# Swapping side chains on a minibinder for a Nudix hydrolase domain

The starting design is a helical minibinder of 81 residues, modelled with its second and third helices against a Nudix hydrolase domain-containing protein from the Bacteroidota/Chlorobiota group.

Target: MSGIVSNFVEVFLFRYFEGKPKYLLLKRSEKVSTPNIWQVLTATINTGETAFQTAIREIGEETGLKVINLYSAPFVSSFYRQDTDSVHIAPIFIAEVSDGSVVISDEHTECKWCNLDEAINLLYWFNQIENLKLTDIHLKEEKYFKTLTETKKIKL

Starting binder: MSEAQRLLERIFDLFRKNGVPDHRGRNYTNAALNLYSYALDDETEELIVRMLRERGGVSEDDARRIAELAAELYRALFLNQ

Predicted structure:
Amino acid sequence: MSGIVSNFVEVFLFRYFEGKPKYLLLKRSEKVSTPNIWQVLTATINTGETAFQTAIREIGEETGLKVINLYSAPFVSSFYRQDTDSVHIAPIFIAEVSDGSVVISDEHTECKWCNLDEAINLLYWFNQIENLKLTDIHLKEEKYFKTLTETKKIKL
Amino acid sequence: MSEAQRLLERIFDLFRKNGVPDHRGRNYTNAALNLYSYALDDETEELIVRMLRERGGVSEDDARRIAELAAELYRALFLNQ
Repeated sequence: MSGIVSNFVEVFLFRYFEGKPKYLLLKRSEKVSTPNIWQVLTATINTGETAFQTAIREIGEETGLKVINLYSAPFVSSFYRQDTDSVHIAPIFIAEVSDGSVVISDEHTECKWCNLDEAINLLYWFNQIENLKLTDIHLKEEKYFKTLTETKKIKL
Repeated sequence: MSEAQRLLERIFDLFRKNGVPDHRGRNYTNAALNLYSYALDDETEELIVRMLRERGGVSEDDARRIAELAAELYRALFLNQ
């Protein structure tokens, strides 16, 4: 195994619709690697940024949305990449974002606000599906929501 | 016209000067505001300048001016300055 890589973040953007969370999914453009698939926001950490600074910058840059509340998830994204023989580990952020229109960048061609079931059907990567299920539990179950909001909130 | 509107117009004039389409300039402005919401300081300004130079193709001088105007915009919108 050539190593462990931790150079990106995974961000679950949500907004409440009638008191229930919906998640923003993005469809990758033809111009990028792994084109035409639905994913959550991911971003490479720039030199000099912390992981959470990367998250809040990329939310603005890729969607035009403002961050209302930001949480560091108590779980991480991880997967093995066969082509580089490396294990990838990334921090996960859960971000409540402002009302308003999403303005996607050229890296994507579509966006959609999905409930959990819709997102499971659209997401390409099964690790993102599993992480979204964990995120959804943390937003909907009182015990986990309390932990998230009381211990994992990044002050903005 | 509000102070925030005047600041936005100046920011967008600088983006257009650098060939940045309005929809991208809007997203960069909101990215800067997101960063300033965490910390309104010189270190954050430098992160914004880097974003504008490296991802936006904005000149150094104009990137610094935009980052300064975005700090003023943040104050006008969220700190009532």

Binder helix 2 lies along the target helix running from F52 to T63, with the binder's N27, N30 and N34 hydrogen bonding to backbone in and around it. From helix 3, the binder's R55 forms salt bridges with the target's E58 and E61.

All structures and outcomes here are computed, with binding judged by a prediction model's score and never measured. Each step is compared with the baseline, the best design so far.

## Step 1: A31D/L47W

The binder's A31 nestles against target R57, G60 and E61, while its L47 touches target E49. Swapping both brings a large predicted loss, with no reliable placement of the binder. Aspartate may be crowded here and repelled by E61, though the bulky tryptophan could also be responsible.

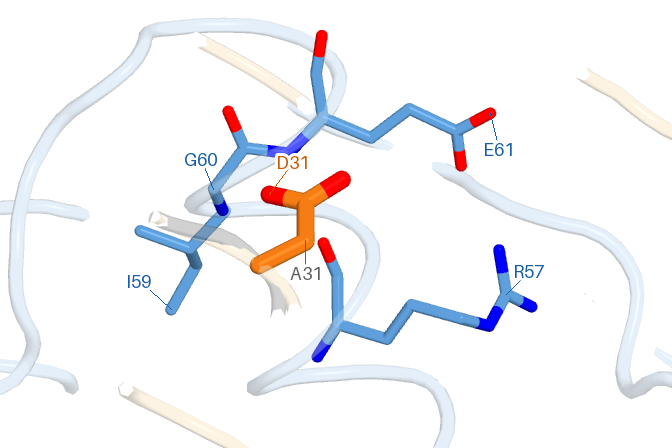
A31D overlaid on the baseline pose, with the old side chain gray, the new one orange, and target R57, G60 and E61 blue. Dashes in these pictures mark polar contacts in a single prediction; the discussion ignores those that don't recur across predictions.

## Step 2: L33V/L35D

On binder helix 2, L33 has no consistent target contact, whereas L35 rests against target Q53, I56 and R57. The variant ranks far worse, and its position is uncertain. Burying a carboxylate where leucine covered I56 is a plausible cause.

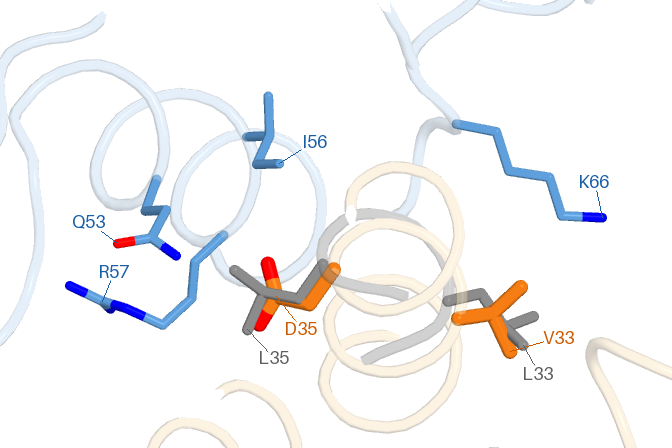
L35D and L33V overlaid on the baseline pose, near target Q53, I56, R57 and K66.

## Step 3: L47F/R55K

These helix 3 swaps replace the leucine beside target E49 and the arginine paired with target E58 and E61. The predicted effect is strongly negative. Yet lysine keeps the salt bridges, and phenylalanine reaches target G48, E49 and Q53, so the contacts leave the loss unexplained.

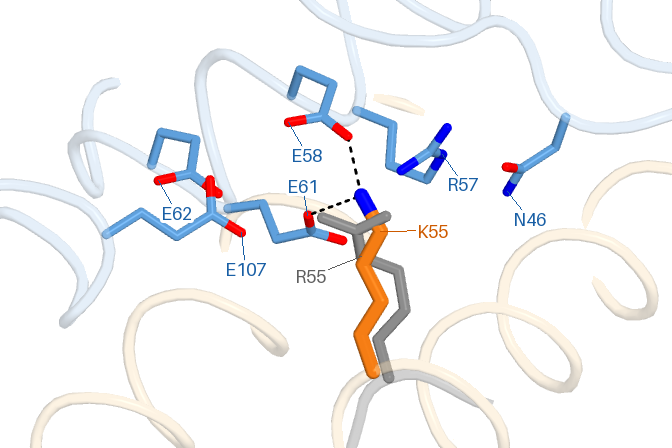
R55K among target R57, E58, E61 and E62.

## Step 4: R26H/N27Q

Binder R26 only grazes the target, but neighboring N27 hydrogen bonds to the backbone of target E61 and V103. The pair is far inferior by the score, leaving no dependable binding mode. Glutamine retains the amide, but its extra carbon may push that group out of register.

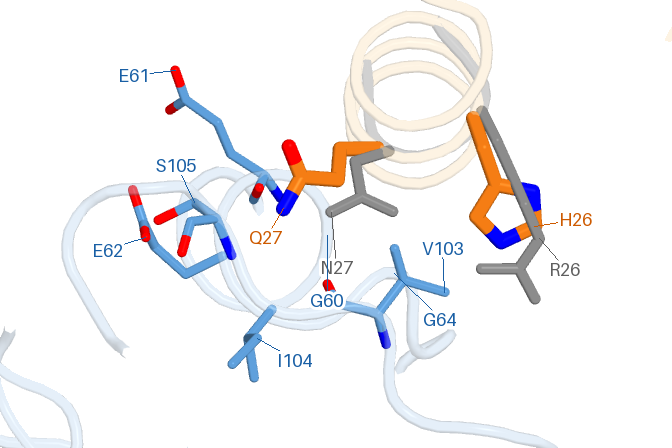
N27Q and R26H overlaid on the baseline pose, near target E61, G64 and V103.

## Step 5: N27M/N34K

Binder N27 changes again, now with N34, which hydrogen bonds to the backbone of target I56, L65 and V67. This is predicted to be highly deleterious, and the model cannot settle on a complex. Neither replacement offers asparagine's compact pairing of donor and acceptor, which exposed backbone probably requires.

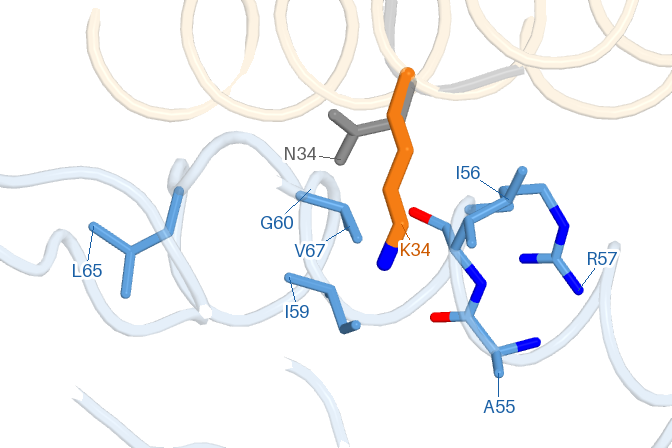
N34K overlaid on the baseline pose, near target I56, L65 and V67.

## Step 6: S37A/F78Y

Both binder residues are peripheral: S37 brushes target L156, and F78, on helix 4, brushes target K66. The result is a predicted gain, and both swaps enter the baseline.

Y78 now lies against K66, while A37 still only skims L156. Binder Y38 gains contact with target I56, and N34 loses its hydrogen bond there. Tyrosine's polar tip may suit the lysine, and alanine may steady the helix, but their contributions cannot be separated.

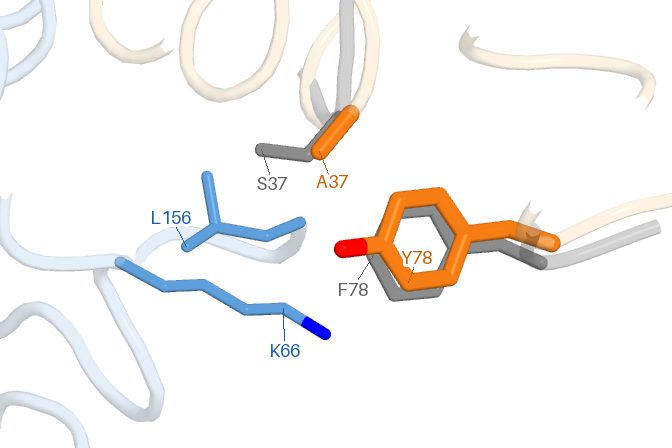
F78Y and S37A with target K66 and L156.

## Step 7: A31V/M51E

Binder A31 and M51 both touch target R57, from helices 2 and 3 respectively. The variant ranks far below the baseline, without a trustworthy pose. Branched valine may not fit alanine's space, and glutamate, although complementary to R57, adds charge near the target's acidic residues.

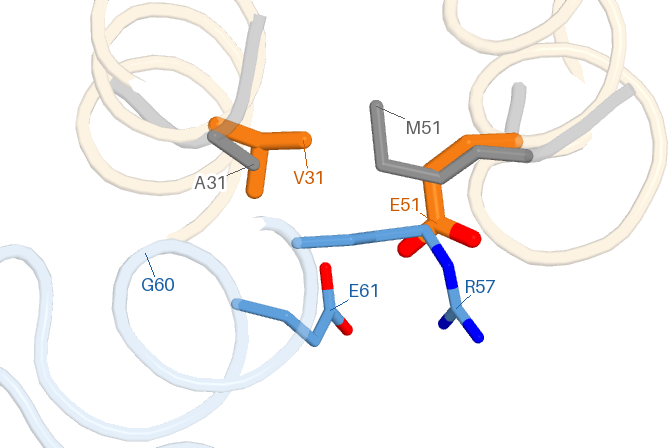
A31V and M51E with target R57, G60 and E61.

## Step 8: F12M/D42E

Neither F12 on binder helix 1 nor D42 on helix 3 has a lasting target contact. The predicted effect is positive, and this design becomes the baseline. The new residues also stay off the interface, so any benefit is presumably indirect, perhaps through the binder's own fold.

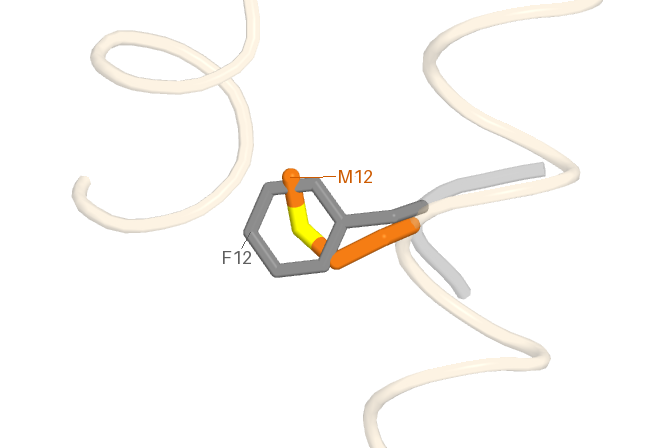
F12M, with no target residue close enough to draw.

## Step 9: Y28T/A31I

Binder Y28 leans on target E61, and A31 sits a helical turn along, against target G60 and its neighbors. A large predicted loss follows, with no convincing docking. Isoleucine could hold the helices apart, while threonine gives up the ring that covered E61.

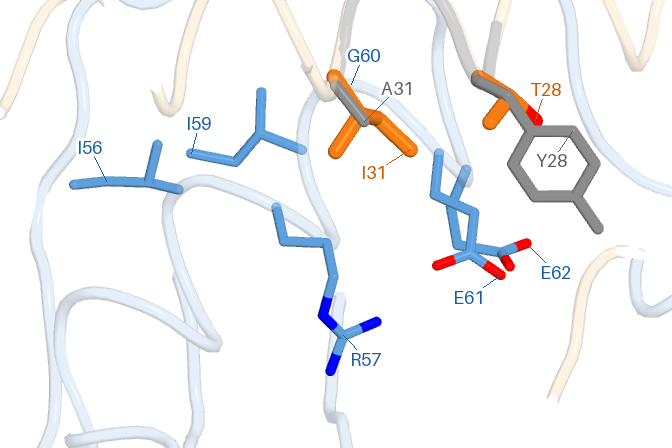
A31I and Y28T overlaid on the baseline pose, near target R57, G60 and E61.

## Step 10: R50K/M51Y

Binder R50 hydrogen bonds to the backbone of target T47, and M51 contacts target R57. The combination is predicted to be neutral, so the baseline stays.

Y51 keeps the R57 contact and hydrogen bonds to target E61, but K50 hardly reaches T47, and binder R24 loses a hydrogen bond to E61's backbone. These and other small trades may cancel.

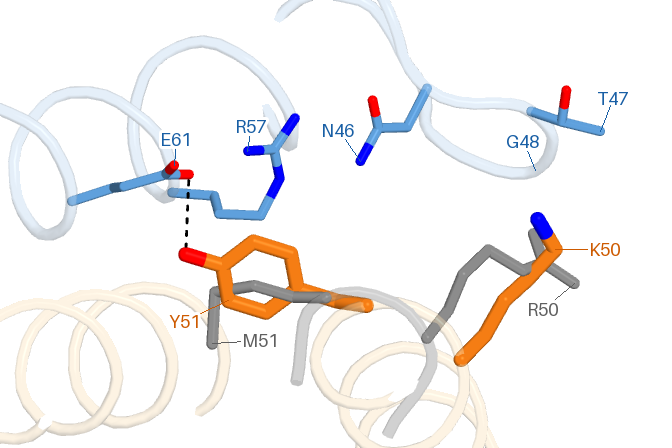
M51Y and R50K with target T47, R57 and E61.

## Step 11: A31Y/R50H

Aromatic rings replace the binder's alanine facing target G60 and its arginine bonded to target T47. By the score this is much inferior, and the placement is unreliable. Tyrosine probably overfills the site, and histidine may be too short to reach T47.

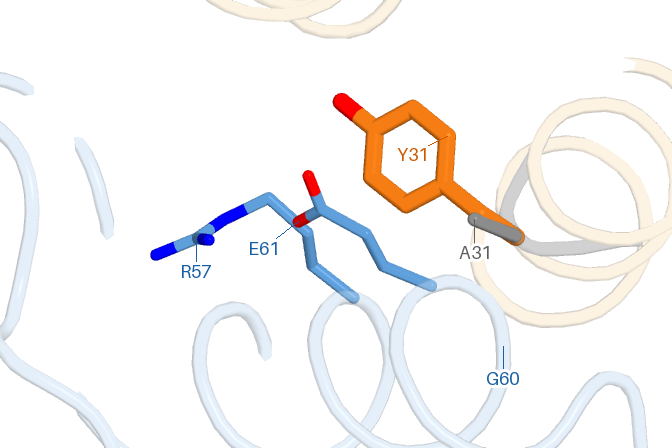
A31Y with target R57, G60 and E61.

## Step 12: N27M/Y38H

Binder N27 bonds to target backbone, while Y38 covers the target's hydrophobic F52, I56, I154 and L156. The design ranks much worse and has no well-defined pose. Both variants containing N27M fare this way, which points toward the missing amide without clearing histidine.

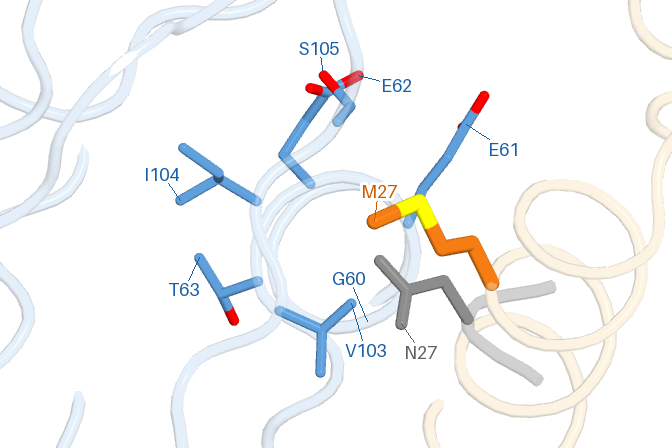
N27M near target E61, V103 and S105.

## Step 13: R24Q/L47Q

In the baseline, binder R24 holds target E61 through a salt bridge and a backbone hydrogen bond, and binder L47 touches target Q53. The swaps are predicted to be strongly deleterious. Q47 hydrogen bonds to target E49, but Q24 releases E61 and merely brushes target D106. Losing the arginine's grip may outweigh the new bond.

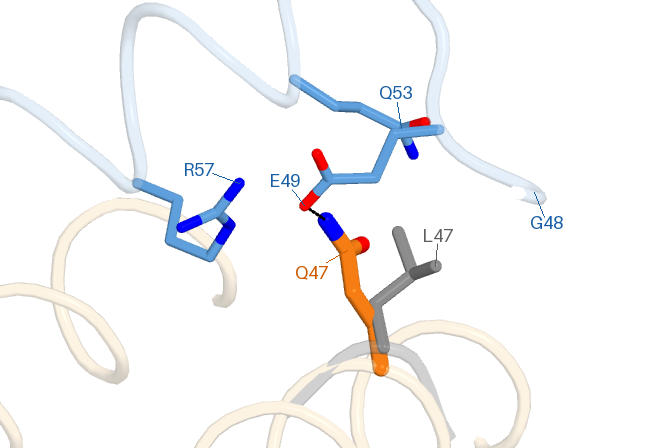
L47Q with target G48, E49, Q53 and R57.

## Step 14: Y38A/G56A

Binder Y38 spans the hydrophobic patch around target F52, while binder G56, on helix 3, makes no regular target contact. The double alanine variant ranks better and takes over as the baseline.

A38 only skims the patch, and A56 remains off the interface. However, binder N34 regains its hydrogen bond to target I56, and binder R55 settles against target R57. Removing the ring may let helix 2 seat better, or replacing glycine may stiffen helix 3.

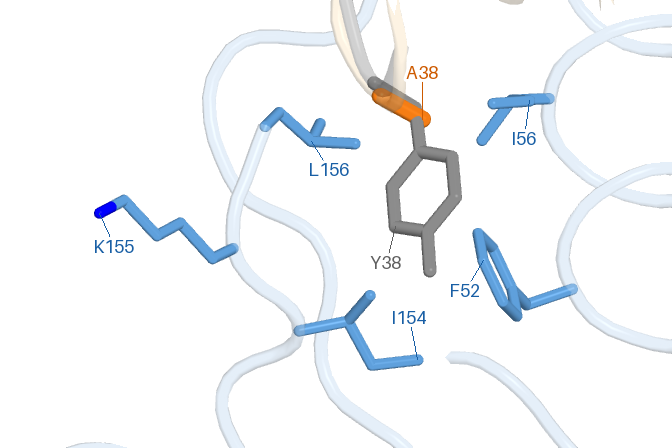
Y38A with target F52, I56, I154 and L156.

## Step 15: N34R/R55I

These swaps replace the binder's N34, bonded to target backbone, and its R55, paired with target E58 and E61. The predicted loss is large, and no credible complex emerges. Arginine, like lysine earlier, is probably too long for position 34, and isoleucine cannot form salt bridges.

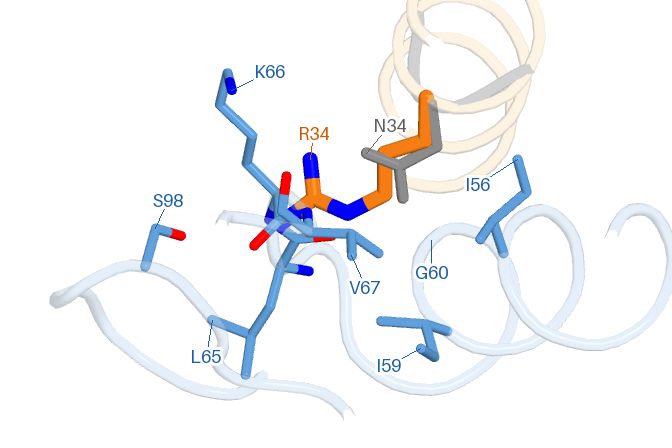
N34R overlaid on the baseline pose, near target I56, L65 and V67.

## Step 16: R24Y/Y78F

Binder R24 now bonds to the backbone of target E61 and touches target S105, while binder Y78 rests on target K66. The predicted effect is sharply negative, with the pose unresolved. Earlier designs docked with F78, so losing the arginine beside this acidic surface seems the likelier cause.

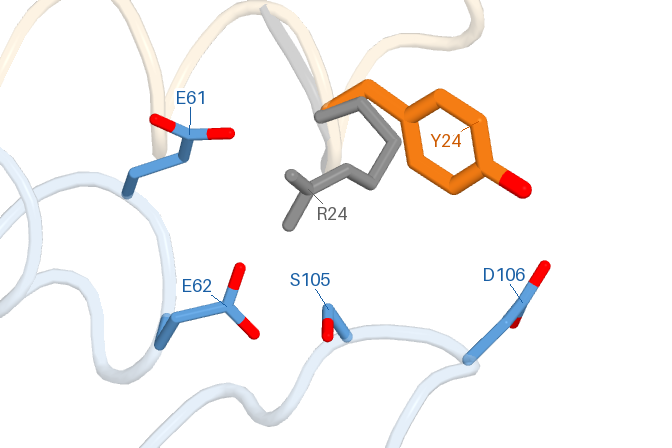
R24Y overlaid on the baseline pose, near target E61, E62, S105 and D106.

## The resulting design

The best design comes from step 14 and carries F12M/S37A/Y38A/D42E/G56A/F78Y. It ranks far better than the start, with a confidently predicted interface.

Final binder: MSEAQRLLERIMDLFRKNGVPDHRGRNYTNAALNLYAAALDEETEELIVRMLRERAGVSEDDARRIAELAAELYRALYLNQ

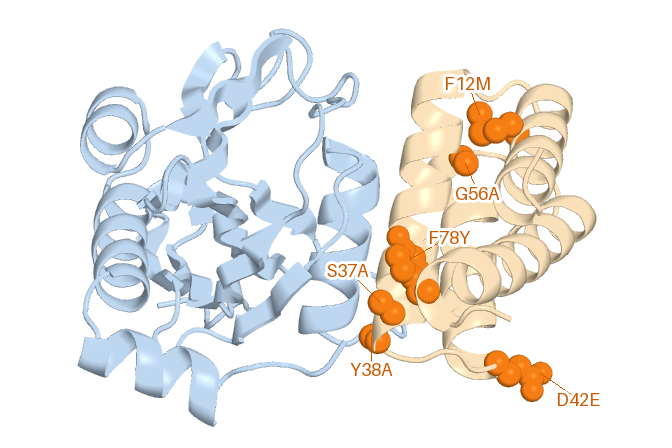
The final complex, with the target pale blue, the binder pale orange, and side chains that differ from the start as orange spheres.

## What this target wants

Because swaps came in pairs, preferences at single positions are inferences. The predictions favor short amides on binder helix 2 that meet target backbone: N27 for E61 and V103, N34 for I56, L65 and V67, and the untested N30 for G64. They also favor a tiny alanine at binder position 31, opposite target G60, and a nonpolar L35 over target I56.

Around that core, the preferred designs keep binder R24 and R55 near target E61, and leucine at binder position 47. Tyrosine at binder position 78 appears to suit target K66, while position 38 needs no large side chain.

The predictions argue against enlarging binder position 31, lengthening residues 27 or 34, putting an acid at 35, or replacing R24 or R55. The modelled gains come from the rim of the interface and from positions outside it, with the central side chains left in place.